The target is the RNA-binding protein KhpA, or a domain of it, with this sequence: MRDLTELVHYIAASMVDDPSQVRVSVRRGPETTYLIHVAPGEEGRVIGRQGRIIQAIRTVARTVAEPRSRVQVDVAAPKKAA

The starting binder is a nanobody (VHH): QVQLVESGGGLVQAGGSLRLSCAASGFDFSRTFMYWYRQAPGKEREWVAAILLDEDDTRYADSVKGRFTISRDNAKNTVYLQMNSLKPEDTAVYYCNVNIFDDDGDQYDYWGQGTQVTVSA

The two are predicted to dock like this:
């Protein structure tokens, strides 16, 4: 669990300009969801054109995950400007 | 036990330079990202610089780009902030920071006690 969270965090932090705001929250349930938070306006850097970056992250995460575990990786919705 | 100790702060004239150090212990320093933050009186703490695992992989807040350089020495478990062309706006307490994952995958921030930097006009 820790290793997969750190892997997702490392990949996301490598894609952004402000890595200090990258967080990965873990939601447990029938599947484990890793939710990536980034600085406002940097979500597209982790999603990538046509979702290609986030899909690659999902593929890597599922490859590393336990065979019986169900894993989702998502990017948190942008926080609206005040 | 995670410990971060900043040093190197002081009083300097605008246009001057300072080098901050942060000695780290209690975690695997070479496998973590390291950060500098600062907090001016009455303001929120703000991110200044980051260094990832590759010593060439550095990131900076726009307000310090081209003036500040973050570096690390993994043999000494130390991260540095070279601050050049200092401005009165850089006056703040500077903090070293590390973000570490626990066994459950939760992230925790650890902070040093800070070092004061004062830039006179």

Residues are numbered sequentially along each chain, not by an antibody scheme. All structures and outcomes here are computed predictions, and none comes from an experiment.

The site on KhpA runs along a helix bearing Thr5, Glu6, His9, Tyr10, Ala13 and Ser14, through a loop to a helical turn at Pro19 and Ser20, and on to a strand at Arg23. The starting nanobody sets Phe33, Leu53 and Phe101 against the helix, gathers Tyr35, Trp47, Ala50, Leu52 and Arg59 around the target's Pro19, and reaches the target's Arg2, Arg23 and Arg28 with CDR3. Each round makes one or two swaps in the parent, the best design so far, and is judged against it.

Round 1 combines Phe33Ile in CDR1 with Gln107Glu in CDR3. Phe33 rests against the target's His9, Tyr10 and Ala13, while Gln107 lies along Arg23 and hydrogen-bonds to His9 and the Val24 backbone. The pair ranks far worse, with no reliable binding pose. Glutamate lacks glutamine's hydrogen-bond donor and isoleucine lacks the flat ring, but this round cannot separate their effects.

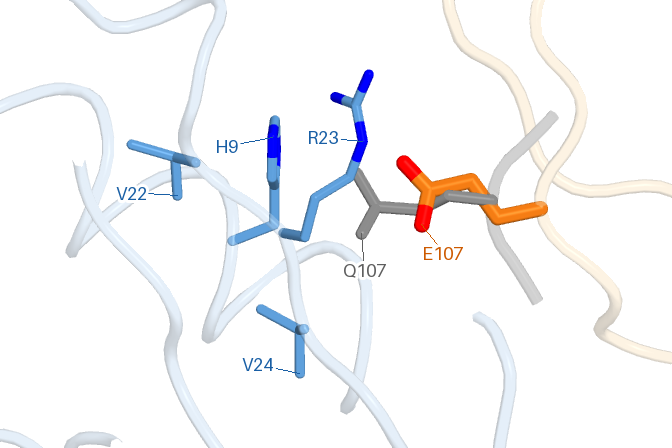
Gln107Glu laid onto the parent's pose, with the old side chain gray, the new one orange, and the target's His9, Val22, Arg23 and Val24 blue. The close-ups each come from a single predicted structure, whose polar contacts are dashed; the text counts only contacts that most of the models share.

Round 2 tries Arg59Ser in CDR2, where the arginine hydrogen-bonds to the target backbone at Ala13 and Val16 and leans on Pro19. The swap is expected to reduce affinity sharply, and no dependable complex emerges. Serine is probably too short to reach the backbone carbonyls near the end of the helix.

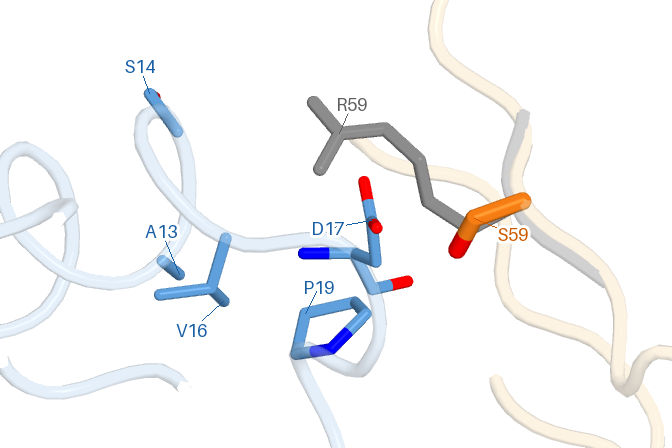
Arg59Ser overlaid on the parent's pose, near the target's Ala13, Val16 and Pro19.

In round 3, Leu52Ser changes another CDR2 residue that touches the target's Pro19. It ranks far worse, and the nanobody cannot be placed with confidence. A small hydroxyl side chain is plausibly a poor substitute for leucine against the nonpolar proline ring.

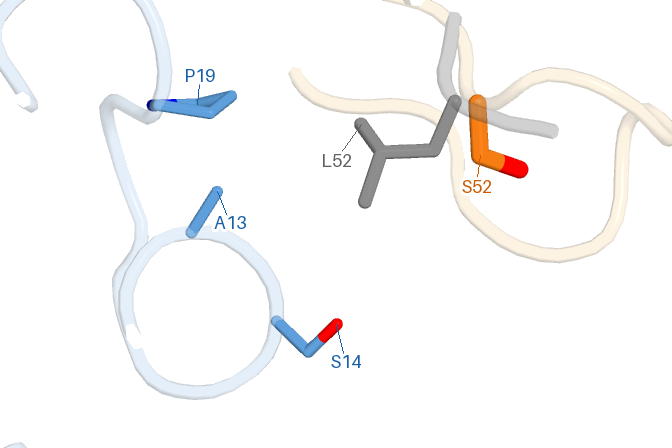
Leu52Ser on the parent's pose, with the target's Ala13, Ser14 and Pro19.

Round 4 makes Phe101His in CDR3. The phenyl ring lies across the target's Thr5, Glu6 and His9, and the residue's backbone hydrogen-bonds to Arg2. Predicted affinity falls steeply, leaving no trustworthy pose. Histidine keeps a flat ring, but a smaller and more polar one that may cover this helix face poorly.

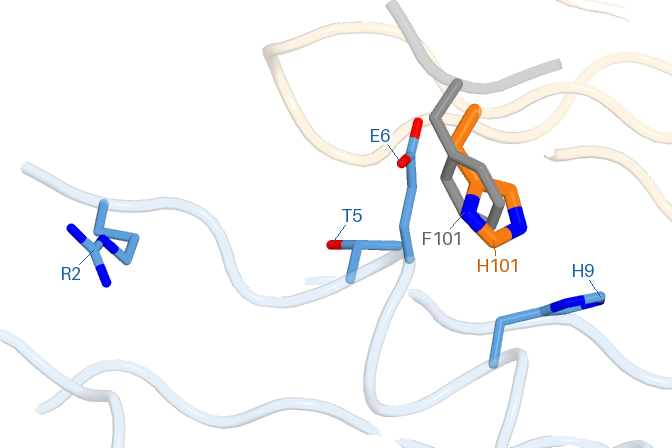
Phe101His beside the target's Arg2, Thr5, Glu6 and His9.

Round 5 pairs Ile100Leu with Asp103Tyr, both in CDR3. Ile100 has no lasting contact with KhpA, whereas Asp103 forms a salt bridge with its Arg2. The ranking is essentially unchanged, and the parent is kept. Leu100 likewise finds no steady partner, Tyr103 rests against Arg2, and the binder's Leu52 loses touch with Pro19. The salt bridge appears dispensable, or else the new packing makes up for it.

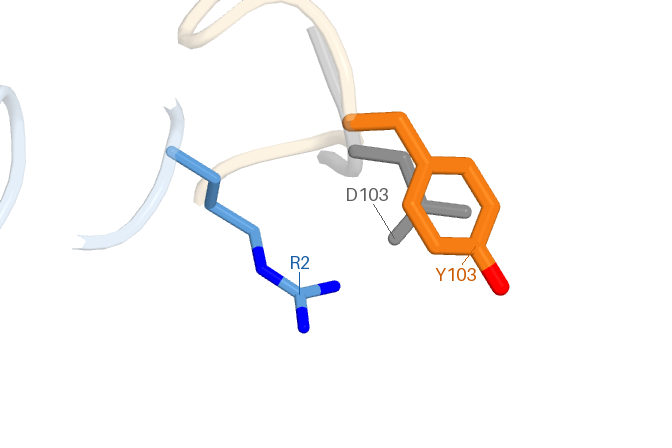
Asp103Tyr next to the target's Arg2.

Round 6 joins Tyr35Ser to Leu52Gln. Both original residues meet the target's Pro19, and Tyr35 also covers Ser20. This variant ranks far worse and has no settled pose. Shrinking one side chain and making the other polar probably spoils the nonpolar enclosure around the proline, though neither swap can be blamed alone.

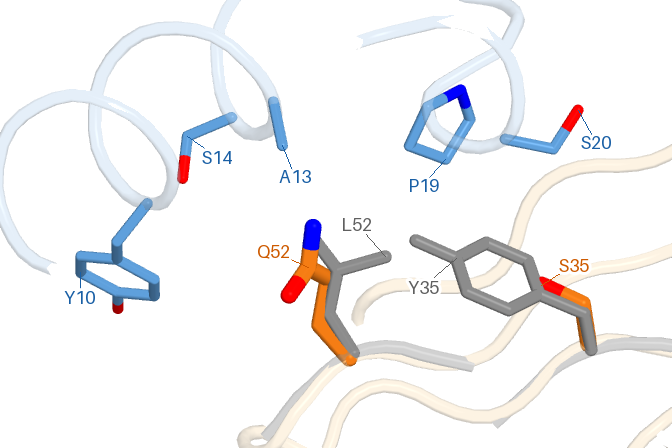
Tyr35Ser and Leu52Gln superimposed on the parent's pose, with the target's Tyr10, Ala13, Ser14, Pro19 and Ser20.

Round 7 introduces Asn99Arg in CDR3, where the asparagine only grazes the target's His9 and Arg23. The design ranks better and becomes the parent. Arg99 lies against the target's Ser20 and hydrogen-bonds to its backbone, which suggests that the longer side chain reaches an acceptor that asparagine cannot. Elsewhere, the binder's Arg59 gains contact with Asp17, and its Gly105 backbone bonds to Asp3. In exchange, Phe33 leaves the target's His9, Leu52 no longer sits firmly on Pro19, and Arg59 gives up its bond to Ala13.

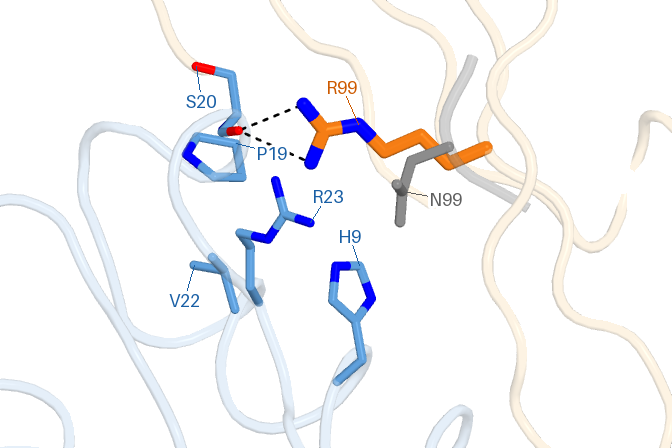
Asn99Arg among the target's His9, Pro19, Ser20, Val22 and Arg23.

Round 8 applies Gly105Ser to the CDR3 glycine whose backbone now bonds to the target's Asp3. A large reduction in affinity is expected. Yet Ser105 hydrogen-bonds to Asp3 and Thr5 and nestles against Thr5, while the binder's Gln107 bonds to the Val24 backbone. These contacts do not explain the loss; perhaps the loop needs a backbone shape that favors glycine.

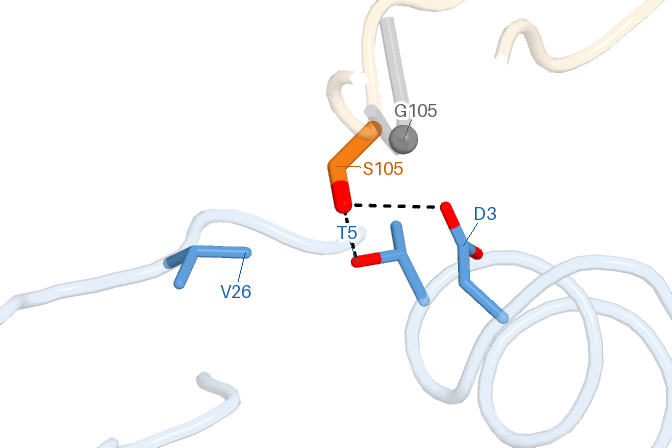
Gly105Ser with the target's Asp3, Thr5 and Val26.

In round 9 the swap is Gln107Arg, at a residue that in this parent only brushes the target's His9. It ranks far worse, with no credible placement on KhpA. So light a contact hardly accounts for that, although a longer, positive side chain may be unwelcome near the target's Arg23.

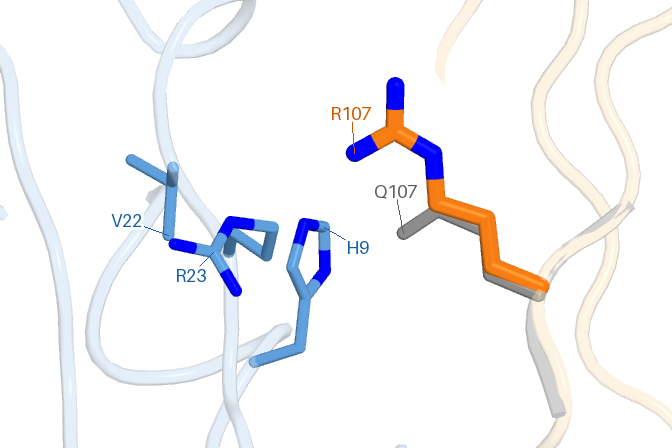
Gln107Arg near the target's His9, Val22 and Arg23.

Round 10 tests Leu52Phe, with the leucine now in marginal contact with the target's Ala13, Ser14 and Pro19. The swap is expected to reduce affinity greatly, and the pose becomes uncertain. Taken with serine and glutamine, this suggests that position 52 needs both nonpolar character and roughly the size of leucine.

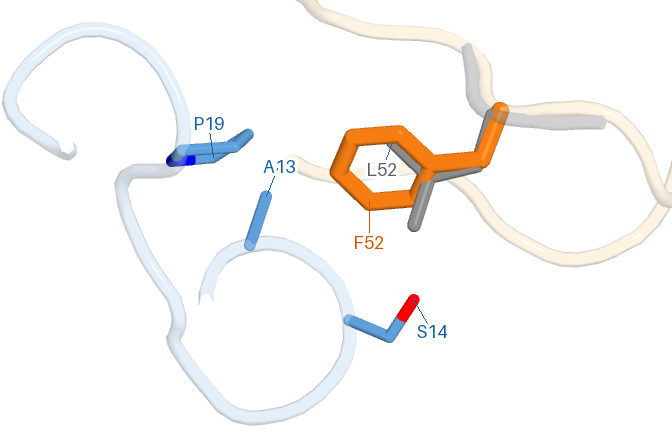
Leu52Phe laid onto the parent's pose, by the target's Ala13, Ser14 and Pro19.

Round 11 brings Asp103Tyr and Gln107Arg together. The old residues make only glancing contact, with the target's Asp3 and His9 respectively. The combination ranks far worse and yields no reliable complex. Gln107Arg does the same alone in this parent, so the tyrosine need not be at fault, but it offers no rescue.

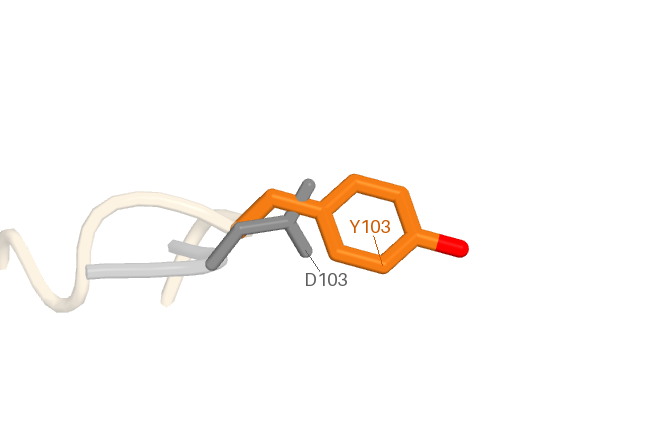
Asp103Tyr on the parent's pose, with no target residue close enough to be drawn.

Round 12 makes Phe101Trp, replacing the ring that covers the target's Thr5, Glu6 and His9. Expected affinity drops heavily, and no convincing pose is found. Tryptophan is aromatic too, so the likely difficulty is fitting its larger ring system against the helix.

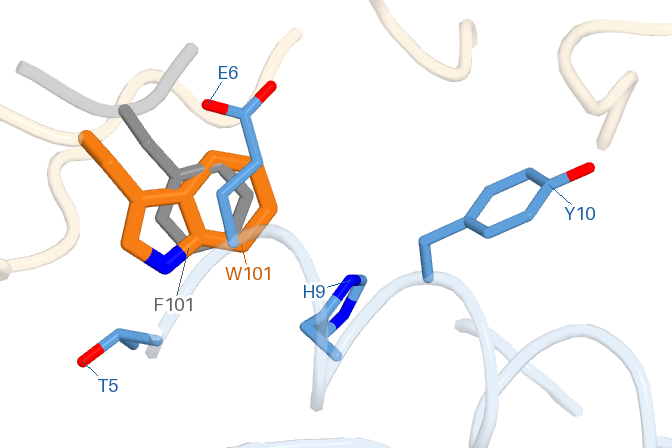
Phe101Trp with the target's Thr5, Glu6, His9 and Tyr10.

Round 13 couples Phe33Tyr with Phe101Met. Phe33 sits on the target's Tyr10 and Ala13, and Phe101 on Thr5, Glu6 and His9. The result ranks far worse, its binding geometry unresolved. Methionine is nonpolar but offers no rigid face, and tyrosine adds a hydroxyl that needs room and a partner; either could be responsible.

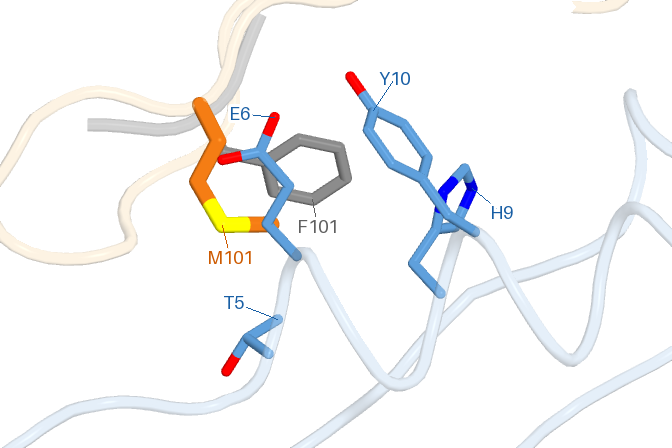
Phe101Met overlaid on the parent's pose, beside the target's Thr5, Glu6, His9 and Tyr10.

In round 14, Arg31Leu accompanies Phe101Arg. Arg31, in CDR1, hydrogen-bonds through its backbone to the target's Tyr10, while Phe101 occupies its usual patch on the helix. The pair is expected to reduce affinity severely, and gives no dependable pose. A backbone bond can in principle survive a side-chain swap, so suspicion leans toward the lost ring, without proof.

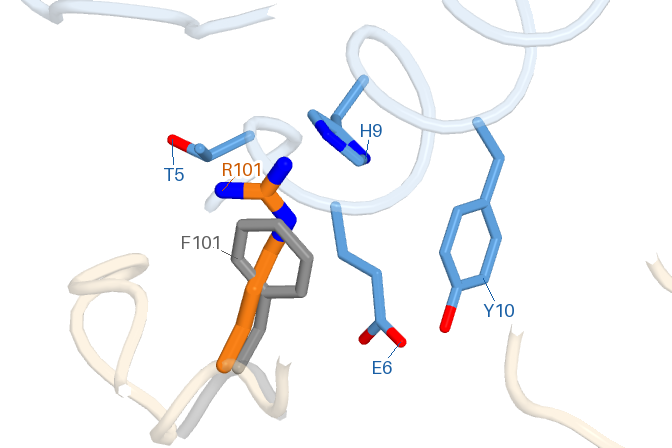
Phe101Arg on the parent's pose, with the target's Thr5, Glu6, His9 and Tyr10.

Round 15 tries Phe101Tyr with Asp103Pro, changing the ring over the target's Thr5, Glu6 and His9 and an aspartate that scarcely reaches Asp3. This design ranks far worse and cannot be positioned reliably. The added hydroxyl may fit badly, or proline may bend CDR3 out of shape.

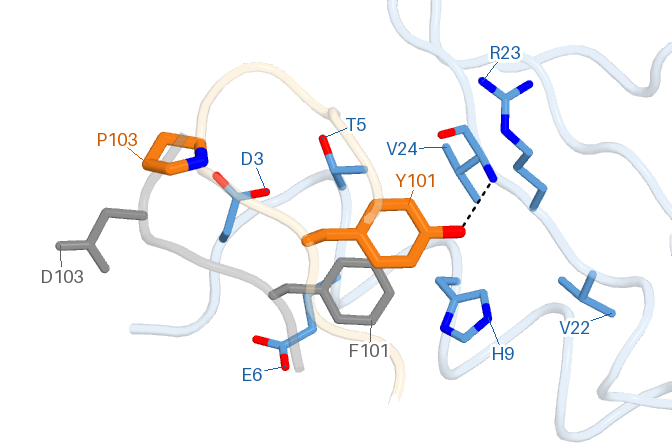
Phe101Tyr and Asp103Pro, with target residues including Asp3, Thr5, Glu6, His9 and Arg23.

Round 16 combines Leu53Pro in CDR2 with Asp106Thr in CDR3. In this parent, neither old residue keeps a steady hold on KhpA. The pair is expected to enhance affinity, and both swaps join Arg99 in the new parent. Pro53 settles against the target's Tyr10, the binder's Phe33 gains contact with Pro19, and Thr106 has no consistent partner. Proline often packs well against aromatic rings and may stiffen the loop, but removing the charge at position 106 could also contribute.

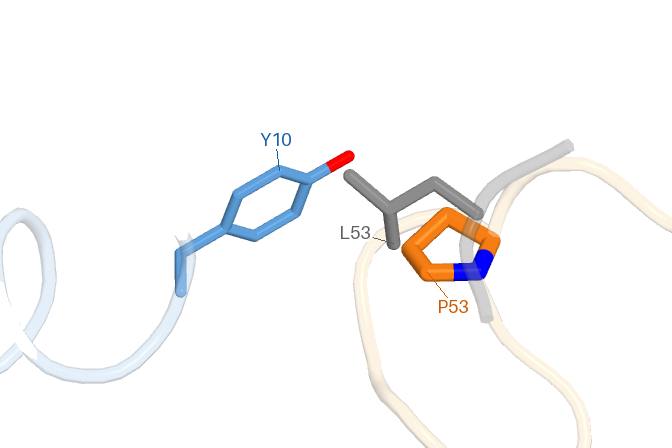
Leu53Pro beside the target's Tyr10.

Round 17 makes Gly105Ala, where the glycine backbone still bonds to the target's Asp3. It ranks far worse, and no secure pose remains. Since a methyl group is penalized, as serine's side chain is, the loop probably depends on the conformational freedom or compactness of glycine.

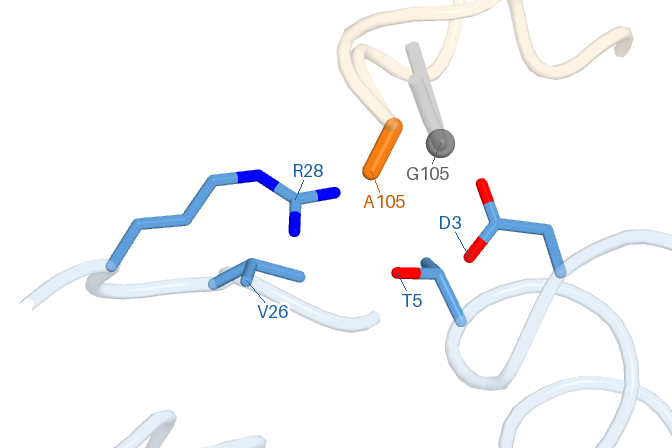
Gly105Ala near the target's Asp3, Thr5, Val26 and Arg28.

Round 18 takes Phe101Arg alone, removing the ring from the target's Thr5, Glu6 and His9. Predicted affinity is much reduced, with no well-defined complex. Arginine might in principle pair with Glu6, but every replacement tried here is consistent with a surface that prefers a flat, nonpolar ring of phenylalanine's size.

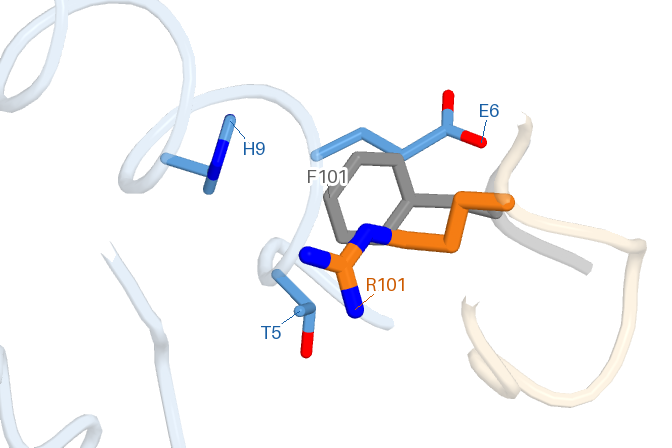
Phe101Arg beside the target's Thr5, Glu6 and His9.

Round 19 takes Phe33Ile alone, in a parent whose Phe33 touches the target's Tyr10, Ala13 and Pro19. The variant ranks better and is carried forward. Ile33 only skims the target's His9, Tyr10 and Ala13, so its own contacts do not explain the gain; a smaller side chain may let its neighbors seat better. The result casts suspicion on Gln107Glu in round 1, although the parent has changed since then.

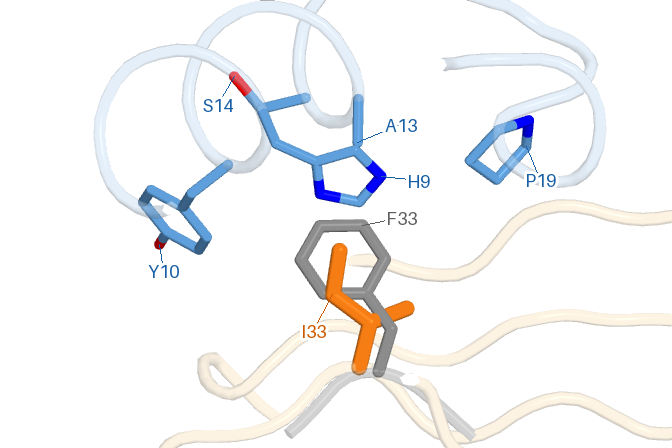
Phe33Ile among the target's His9, Tyr10, Ala13, Ser14 and Pro19.

The best design overall carries Phe33Ile, Leu53Pro, Asn99Arg and Asp106Thr. It ranks far better than the starting nanobody, and its interface is predicted with confidence. Its sequence is: QVQLVESGGGLVQAGGSLRLSCAASGFDFSRTIMYWYRQAPGKEREWVAAILPDEDDTRYADSVKGRFTISRDNAKNTVYLQMNSLKPEDTAVYYCNVRIFDDDGTQYDYWGQGTQVTVSA

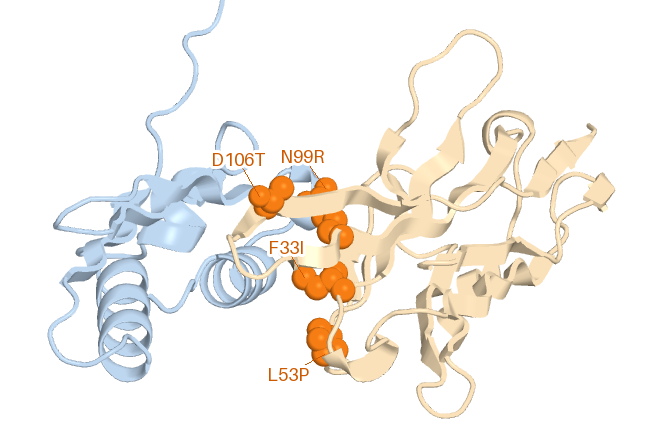
The whole final complex, with KhpA pale blue, the nanobody pale orange, and the side chains that differ from the start as orange spheres.

Against KhpA, the predictions favor a binder that covers both the helix face and the turn at Pro19 with closely fitted side chains. On the helix, the binder's Phe101 spans Thr5, Glu6 and His9, its Pro53 meets Tyr10, and its Leu52 supplies medium-sized aliphatic bulk at Ser14. At the turn, the aromatic Tyr35 and framework Trp47 cover the target's Pro19 and Ser20, with Trp47 extending to Asp18. At binder position 33, isoleucine is preferred to phenylalanine in the final setting.

The predictions also favor long hydrogen-bond donors that reach the target's exposed backbone. The binder's Arg59 bonds to Ser14 and Val16 while lying against Asp17 and Pro19, and its Arg99 bonds to Ser20 and Val22. Farther along CDR3, the Asp104 backbone bonds to the target's Arg28, and position 105 is best left as glycine.

The changes they disfavor are a larger, more polar or charged replacement for Phe101, a polar or bulky residue at 52, a short one at 59, even a small side chain at 105, and arginine, or possibly any charge, at 107. Fit appears to matter more than the extent of contact, since Ser105 adds hydrogen bonds and ranks far worse, while Ile33 touches less and ranks better.